# Designing a Minibinder Against a GCN5-Related N-Acetyltransferase

## The target and its site

The target is a GCN5-related N-acetyltransferase from Bacillales, a member of the enzyme family that moves an acetyl group from acetyl-CoA onto an amine. The chain shown may be one domain of a longer protein.

Target sequence: MYIRTAVEADAEGIASVHVNSWKTTYRGIVEDAYLNSLSVSEREERWRWKIGNLRDDEELLVVADDQGTIYGFLTYGREREDKLPHEGEVYAVYLLKEIQGQGWGRRLFARMKEFLRSKGFTSLMVWVLEGNSALAFYQRMGGREIKRKEIEIGGKTYTEFALKWDSIEQLP

The binder is a minibinder of 73 residues, a small protein built mostly of helices.

Starting binder sequence: MIEFNGKKYTLYEAFELIVDVEEKEPGKKEEYKELIYQIWEKLDNLPGVRFDLPFSKEDIRKYAKEVDELEKQ

Predicted complex (target, then binder):
């Protein structure tokens, strides 16, 4: 397996990882009826569009094998809500269970760091839904909670935490 | 405003058209592919909208109205 930039043919694999990861990560946090309604084919169409329309300051990486099977992805770019200059944002990171704990997340973040640096970003943030165990992971990597907001998903309101790295050089 | 097949739509109207097609004539969805892509582009540019989240149709209706209001300004 290796890390590479996504191509449009990866859209189905990315959508499958995304939907399956939501169903496992957010079980007990987001309503089950909503999670069960998620469609891989609907998400595939949206990911195919996104891959063909990445901004110059945006990237989508996959963990893939030689047959093009997708095991994980990371996407990031400019900070989207306040459009803060020089601040990057992790948009999504998901790894299938079978590749977790093998250093792929660290390798993905190393590639992200190089890209962010090349685009003139100096800091990084991420939004984490309340109850998501990834909060502890980001904090161990040096992310610091800076604010909270409410977000609607499937007609229900949830709290999210913004975590920030004041310098991308803090990343692995 | 979105232009599709010689007609102009607000983002909200465009999304409702796609919802109608999906419910009543799903076999015609491919004919609306470019309209769907214009909807996604507008949503992707709205501050605070996160394309990576699995928003419901009702969530998307809400965001579409916000885009339409911003475009009047």
């Amino acid at each position: 397996m290796y890390i590479r930039t996504a191509v449009e043919a990866d859209a189905e694999g990315i959508a499958s990882v995304h939907v399956n990861s939501w169903k496992t990560t957010y079980r007990g946090i987001v309503e089950d009826a909503y999670l069960n309604s998620l469609s891989v084919s609907e998400r595939e169409e949206r990911w195919r569009w996104k891959i063909g329309n990445l901004r110059d300051d945006e990237e989508l990486l996959v963990v893939a094998d030689d047959q093009g099977t997708i095991y994980g992805f990371l996407t990031y770019g400019r900070e989207r809500e306040d459009k803060l200059p020089h601040e990057g944002e992790v948009y999504a990171v998901y790894l299938l269970k079978e590749i977790q704990g093998q250093g792929w997340g660290r390798r993905l973040f190393a590639r992200m760091k190089e890209f962010l640096r090349s685009k003139g970003f100096t800091s990084l943030m991420v939004w984490v839904l309340e109850g998501n165990s990834a909060l502890a992971f980001y904090q161990r990597m040096g992310g610091r909670e800076i604010k909270r907001k409410e977000i609607e998903i499937g007609g229900k309101t949830y709290t999210e935490f913004a975590l920030k790295w004041d310098s991308i050089e803090q990343l692995p | 405003m979105i232009e599709f097949n010689g007609k102009k739509y607000t983002l909200y109207e465009a999304f409702e058209l796609i919802v109608d097609v999906e419910e009543k004539e799903p076999g015609k969805k491919e004919e609306y592919k470019e309209l769907i892509y214009q909807i996604w582009e507008k949503l992707d540019n709205l501050p605070g909208v996160r394309f990576d989240l699995p928003f419901s149709k009702e969530d998307i209706r809400k965001y579409a109205k916000e885009v339409d209001e911003l475009e009047k300004q």

Every structure and every binding effect described here is computed, not measured.

The site on the target mixes aromatic and charged surface. One helical stretch, from Arg43 to Lys50, carries Glu45, Arg46 and Trp49. Nearby lie Trp22, Tyr34 and Leu38, and beyond them a strand and loop region with Ile151, Glu152, Gly154 and Glu160.

In the starting model, binder helix 2 lies against the target's helical stretch: Tyr37, Trp40 and Glu41 all pack on target Trp49. Binder Arg50 forms a salt bridge with target Glu160. The loop from Phe51 to Phe55 fills the space between, and helix 3 reaches the target's Glu152 and Gly154 through Lys62 and Asp59.

Each trial changes one residue in the best design so far. A swap is carried forward only if the new design is predicted to bind better.

## The loop and the aromatic face of helix 2

Trial 1 makes the swap F55Y, in the loop before helix 3. The new design is expected to bind about as well as the start, so Phe55 stays. Phenylalanine packs on target Ile151; tyrosine gives that up for light contact with Tyr34 and Glu152. The added hydroxyl makes the side chain more polar, which may suit it less to a greasy neighbor like isoleucine, but the predicted cost is negligible.

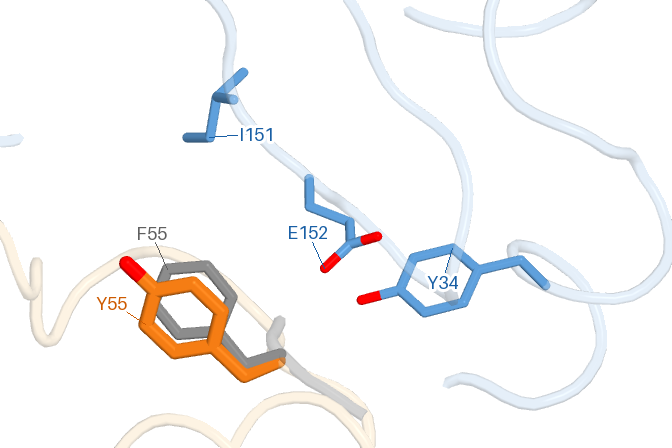
The F55Y swap near target residues Tyr34, Ile151 and Glu152, with the old side chain in gray, the new one in orange and the target's residues in blue. These views use one predicted model apiece and draw its polar contacts as dashes; some don't hold up in repeat predictions, and the text doesn't count them.

Trial 2 turns to helix 2 with W40F, and the result is a poorer predicted binder. The swap is dropped. Trp40 packs on target Arg46 and Trp49; Phe40 keeps both and adds Glu45, so the contacts do not account for the loss. One possible reason is size, since phenylalanine offers a smaller aromatic surface.

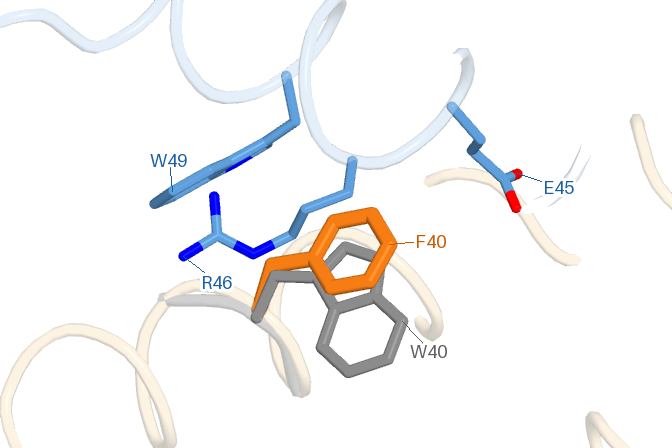
The W40F swap beside target residues Glu45, Arg46 and Trp49.

Trial 3 tries W40Y at the same position. Here there is no clear change in predicted binding, and Trp40 remains. Tyrosine packs on the same three target residues as phenylalanine did, and also hydrogen-bonds to Glu45. That polar contact, which phenylalanine cannot make, may offset the smaller ring.

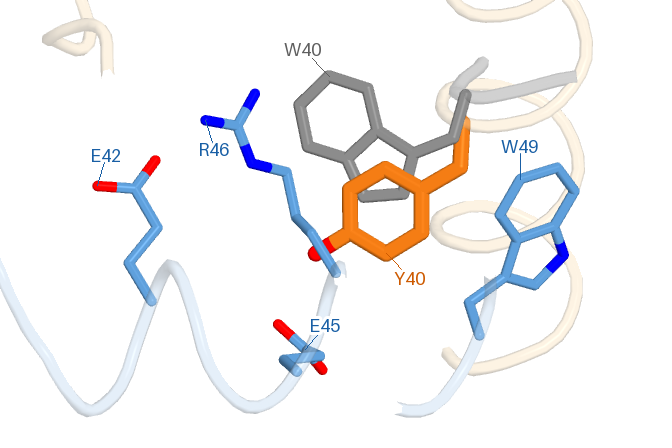
The W40Y swap beside target residues Glu42, Glu45, Arg46 and Trp49.

## Helix 3 and the loop that leads into it

Trial 4 makes the swap D59V on helix 3, and the design is predicted to bind worse. Asp59 is kept. Its side chain hydrogen-bonds to the backbone of target Gly154, although it also sits near the like charge of Glu152. Valine relieves that repulsion but makes no lasting contact of its own. Being nonpolar, it cannot replace the hydrogen bond, which is the likelier reason for the loss.

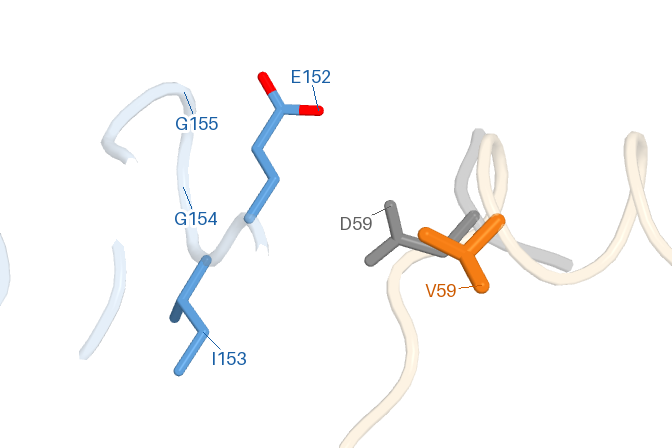
The D59V swap near target residues Glu152, Ile153, Gly154 and Gly155.

Trial 5 makes the swap P54I in the loop. This is a better predicted binder than the start, and Ile54 is carried forward. Pro54 packs on target Trp22, Tyr34 and Leu38, and its backbone hydrogen-bonds to Tyr34. Ile54 loses all of that, while its backbone bonds to Arg43 and Arg46 instead. Around it, binder Phe55 now packs on target His18, and the backbones of binder Gly48 and target Arg80 pair. Isoleucine lacks proline's rigid ring, so the loop may be freer to settle against the target. Not everything improves: the Asp59 bond to Gly154 is absent from this model.

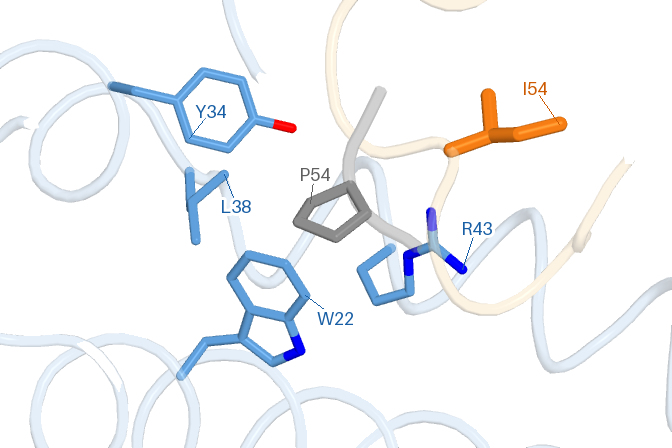
The P54I swap near target residues Trp22, Tyr34, Leu38 and Arg43.

## Helix 2 again, and the start of strand 3

Trial 6 repeats W40F, now with Ile54 in place. This time the swap is expected to enhance affinity, and Phe40 joins the best design so far. The direct contacts change just as before: packing on Arg46 and Trp49 is kept and Glu45 is added. Only the background differs, so the effect of phenylalanine here must depend on residue 54. The contacts do not show how.

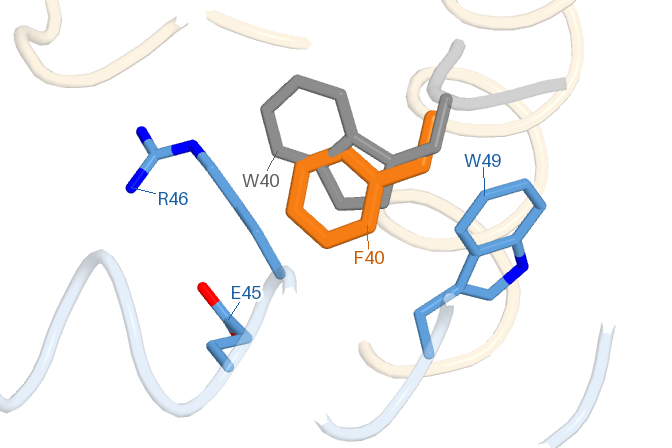
The W40F swap, in the design carrying Ile54, beside target residues Glu45, Arg46 and Trp49.

Trial 7 makes the swap V49Y on strand 3. The design is predicted to bind better again, and Tyr49 is carried forward. Val49 only grazes target Arg80; Tyr49 touches Arg46 as well, still lightly. Nearby, binder Pro47 now packs on target Lys83, and Leu53 on Ile151. A larger, aromatic side chain may simply cover more of this arginine-rich patch, though its own contacts are too slight to prove it.

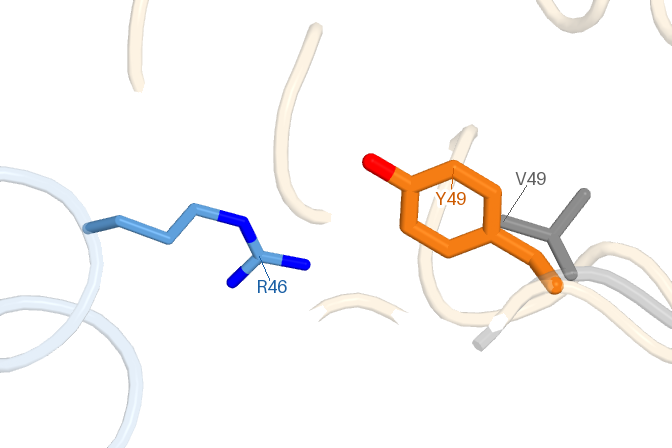
The V49Y swap near target residue Arg46.

## Charges and edges around the loop

Trial 8 makes the swap D52N, and the design is predicted to bind far worse. Asp52 stays. It forms a salt bridge with target Arg80, packs on Ala92, and hydrogen-bonds to His18 through its backbone. Asn52 has only a hydrogen bond to Arg43, and the binder adopts a different pose. Asparagine is nearly the same size but carries no charge, so the lost salt bridge is a reasonable suspect.

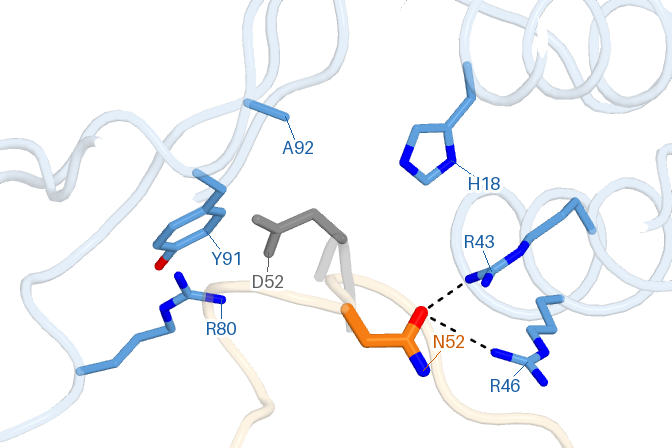
The D52N swap near target residues His18, Arg43, Arg46, Arg80, Tyr91 and Ala92.

Trial 9 reverses a charge on helix 2 with E41K, yet the predicted binding hardly moves. Glu41 remains. Both side chains pack on target Trp49, and neither forms a salt bridge, which suggests that the charge at this position matters little. The model also loses Pro47's packing on Lys83 and the backbone pairing of Gly48 with Arg80, with no clear penalty.

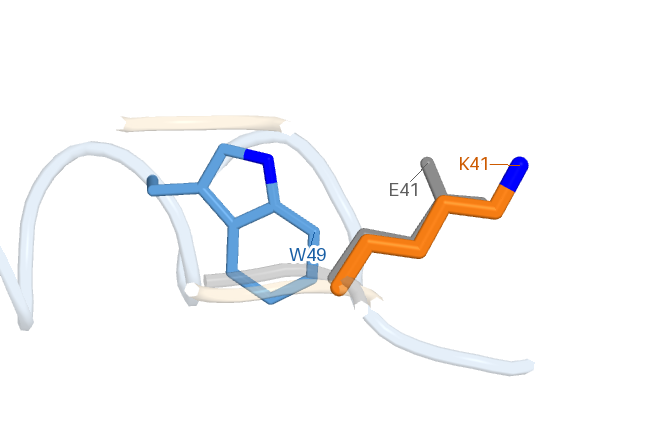
The E41K swap beside target residue Trp49.

Trial 10 makes the swap Y63I on helix 3, and the two designs are expected to bind about equally well. Tyr63 is retained. It only brushes target Ile151, and Ile63 has no lasting contact at all. With so little at stake, a change in size and polarity has little to disturb. Once more, the contacts of Pro47 and Gly48 disappear without a clear cost.

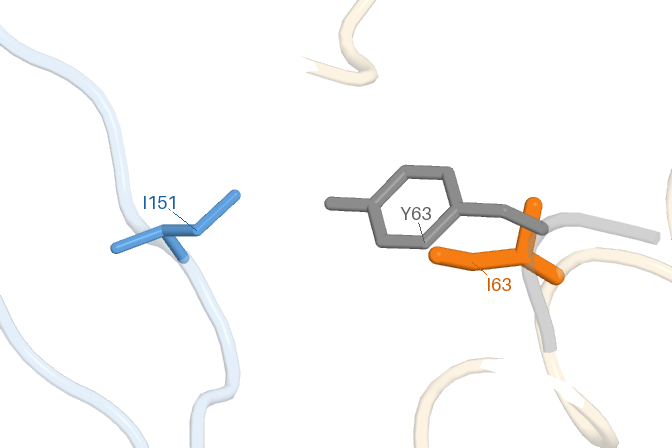
The Y63I swap near target residue Ile151.

Trial 11 returns to strand 3 with Y49D, which is predicted to bind far worse than the best design so far. Tyr49 stays. Aspartate touches Arg80 only lightly and no longer reaches Arg46. It brings a negative charge close to positive residues, but it is small and has no aromatic ring, and the charge evidently does not compensate in the prediction.

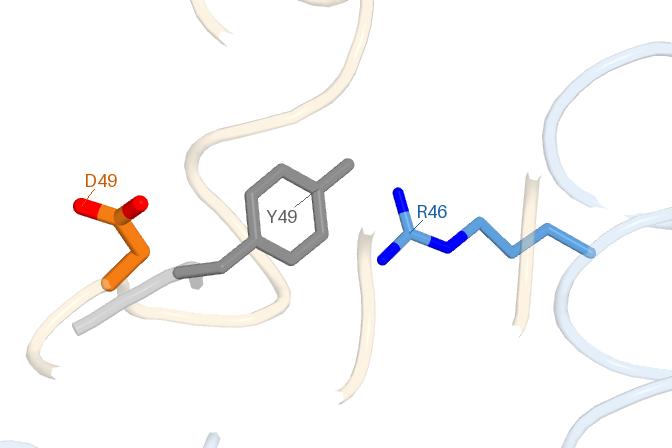
The Y49D swap near target residue Arg46.

Trial 12 makes the swap I36T on helix 2. Predicted affinity is essentially unchanged, and Ile36 remains. Either side chain makes only slight contact with target Glu45, so trading a greasy residue for a smaller, more polar one has little effect at this edge.

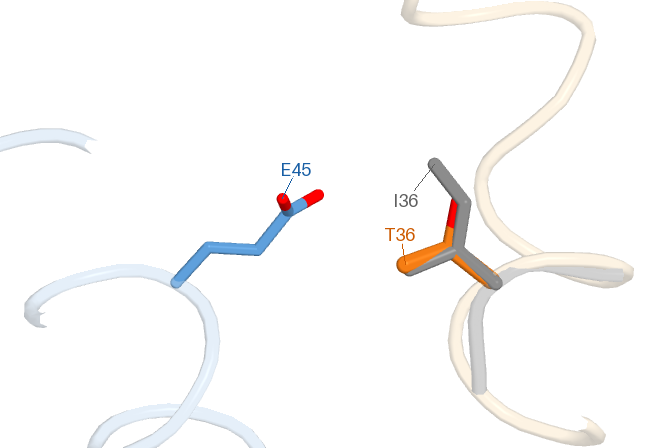
The I36T swap near target residue Glu45.

Trial 13 tests the longer acid at strand 3, Y49E, and it too is expected to be a far weaker binder. Tyr49 is kept. On paper Glu49 looks well placed: it forms a salt bridge with target Arg55, packs on Arg80 and hydrogen-bonds to it through the backbone. As with aspartate, the aromatic ring is gone, and that may outweigh the new charge pairing.

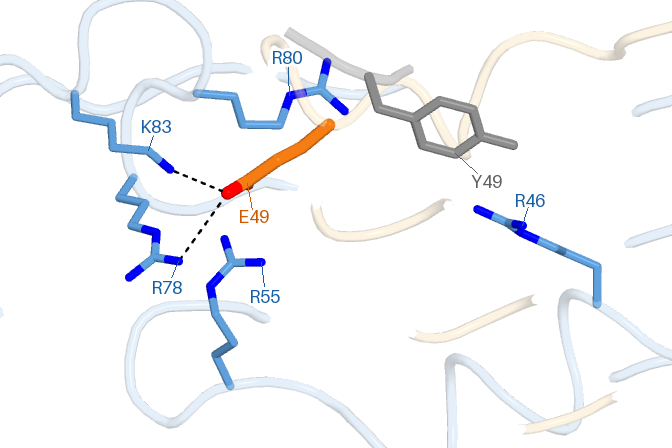
The Y49E swap near target residues Arg46, Arg55, Arg78, Arg80 and Lys83.

Trial 14 makes the swap E58A on helix 3, with no clear difference in predicted binding. Glu58 stays. Neither residue makes a lasting contact with the target, so removing the charge and most of the side chain costs nothing visible.

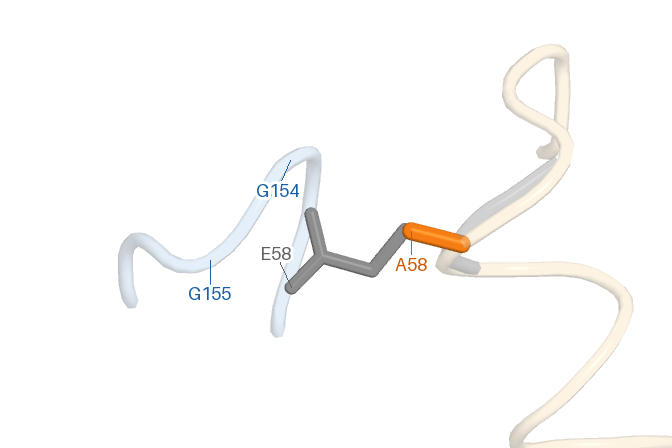
The E58A swap near target residues Gly154 and Gly155.

## The ends of strand 3 and the face of helix 2

Trial 15 makes the swap P47A, just before strand 3, and the design is predicted to bind far worse. Pro47 is retained. It packs on target Lys83, while the smaller Ala47 touches nothing. That loss alone cannot be the explanation, because Trials 9 and 10 lose the same contact harmlessly. Here, however, the whole pose shifts, and binder Phe55 lets go of target Trp22 and Tyr34. Proline's rigidity may help hold this turn in shape.

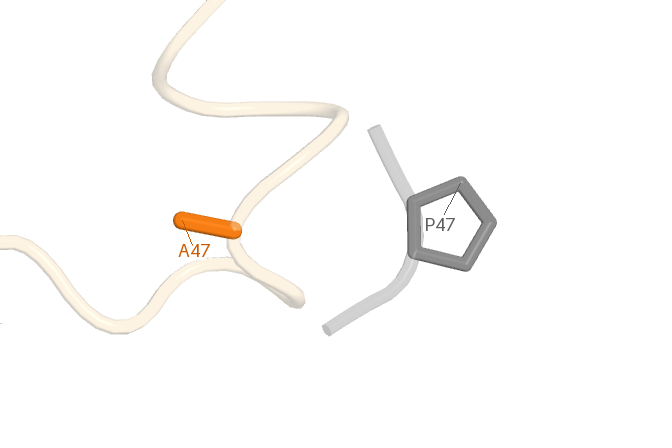
The P47A swap, with the old binder laid onto the new pose; no target residue is close enough to be drawn.

Trial 16 makes the swap R50M on strand 3, and it is expected to reduce affinity greatly. Arg50 stays. It forms a salt bridge with target Glu160 and packs on Arg80 and Trp127, despite the like charges of Arg80 and Lys149 nearby. Met50 keeps none of these contacts. Methionine is uncharged and cannot pair with Glu160, which probably explains much of the loss.

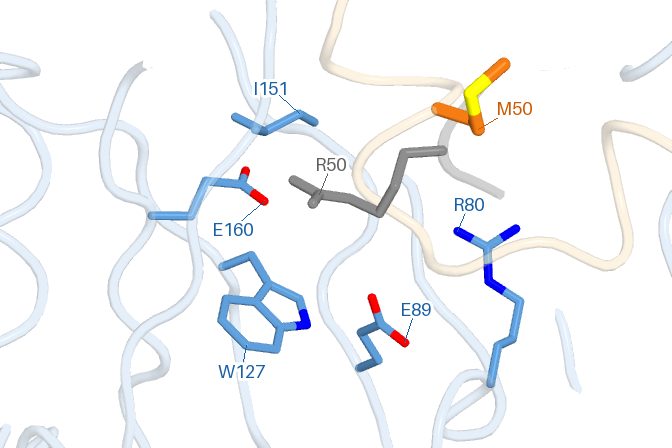
The R50M swap near target residues Arg80, Glu89, Trp127, Ile151 and Glu160.

Trial 17 makes the swap Y37F on helix 2, a poorer predicted binder. Tyr37 is kept. Both rings pack on target Trp49, so the listed contacts do not explain the result. The two side chains differ only by a hydroxyl group, which suggests that its polarity is useful here.

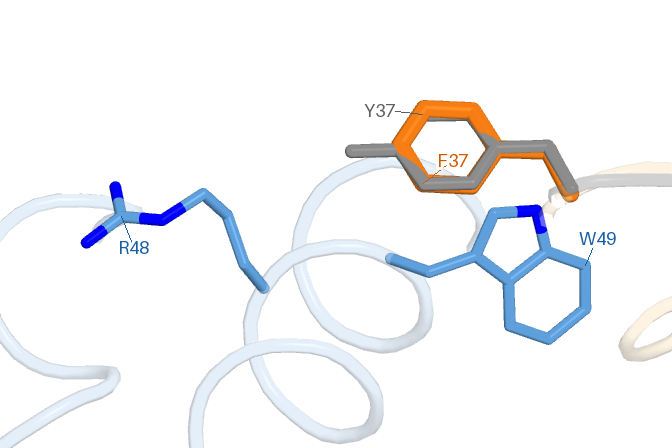
The Y37F swap beside target residues Arg48 and Trp49.

## The finished design

The overall best is the design from Trial 7, which carries P54I, W40F and V49Y. It is predicted to bind far better than the start.

Final binder sequence: MIEFNGKKYTLYEAFELIVDVEEKEPGKKEEYKELIYQIFEKLDNLPGYRFDLIFSKEDIRKYAKEVDELEKQ

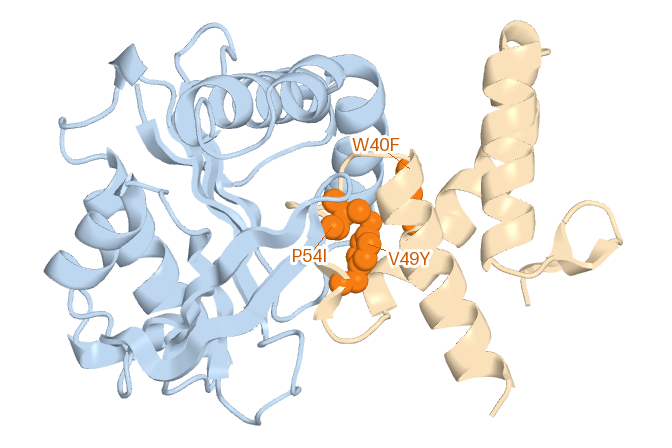
The whole final complex, with the target in pale blue, the binder in pale orange and the side chains that differ from the start as orange spheres.

In this model, binder Phe55 packs on target Trp22, Tyr34 and Leu38, the residues that Pro54 covered at the start. Ile54 itself has no lasting contact, so its predicted benefit probably comes through the loop around it.

## What this target wants from a binder

The predictions favor an aromatic face on helix 2, set against target Trp49. Position 37 does best with tyrosine rather than phenylalanine. Position 40 accepts several aromatics, but the choice depends on the loop: phenylalanine is favored with Ile54 and disfavored with Pro54.

They also favor two charges beside the loop: an arginine at 50 to meet Glu160, and an aspartate at 52 to meet Arg80. Neutral replacements at either position are predicted to be very costly. Asp59, which can bond to the backbone of Gly154, is worth keeping too, though it was tested only in the starting design.

Shape matters alongside charge. Proline is favored at 47, and isoleucine over proline at 54. At 49, tyrosine is favored over valine, and both acids are strongly disfavored even though arginines lie close by. Opposite charge alone is therefore a poor guide at that position.

Positions 36, 41, 58 and 63 tolerate the swaps tried, as does 55 in the starting design, so they offer room for other needs. The main things to avoid are neutralizing 50 or 52, placing an acid at 49 and trimming 47 to alanine.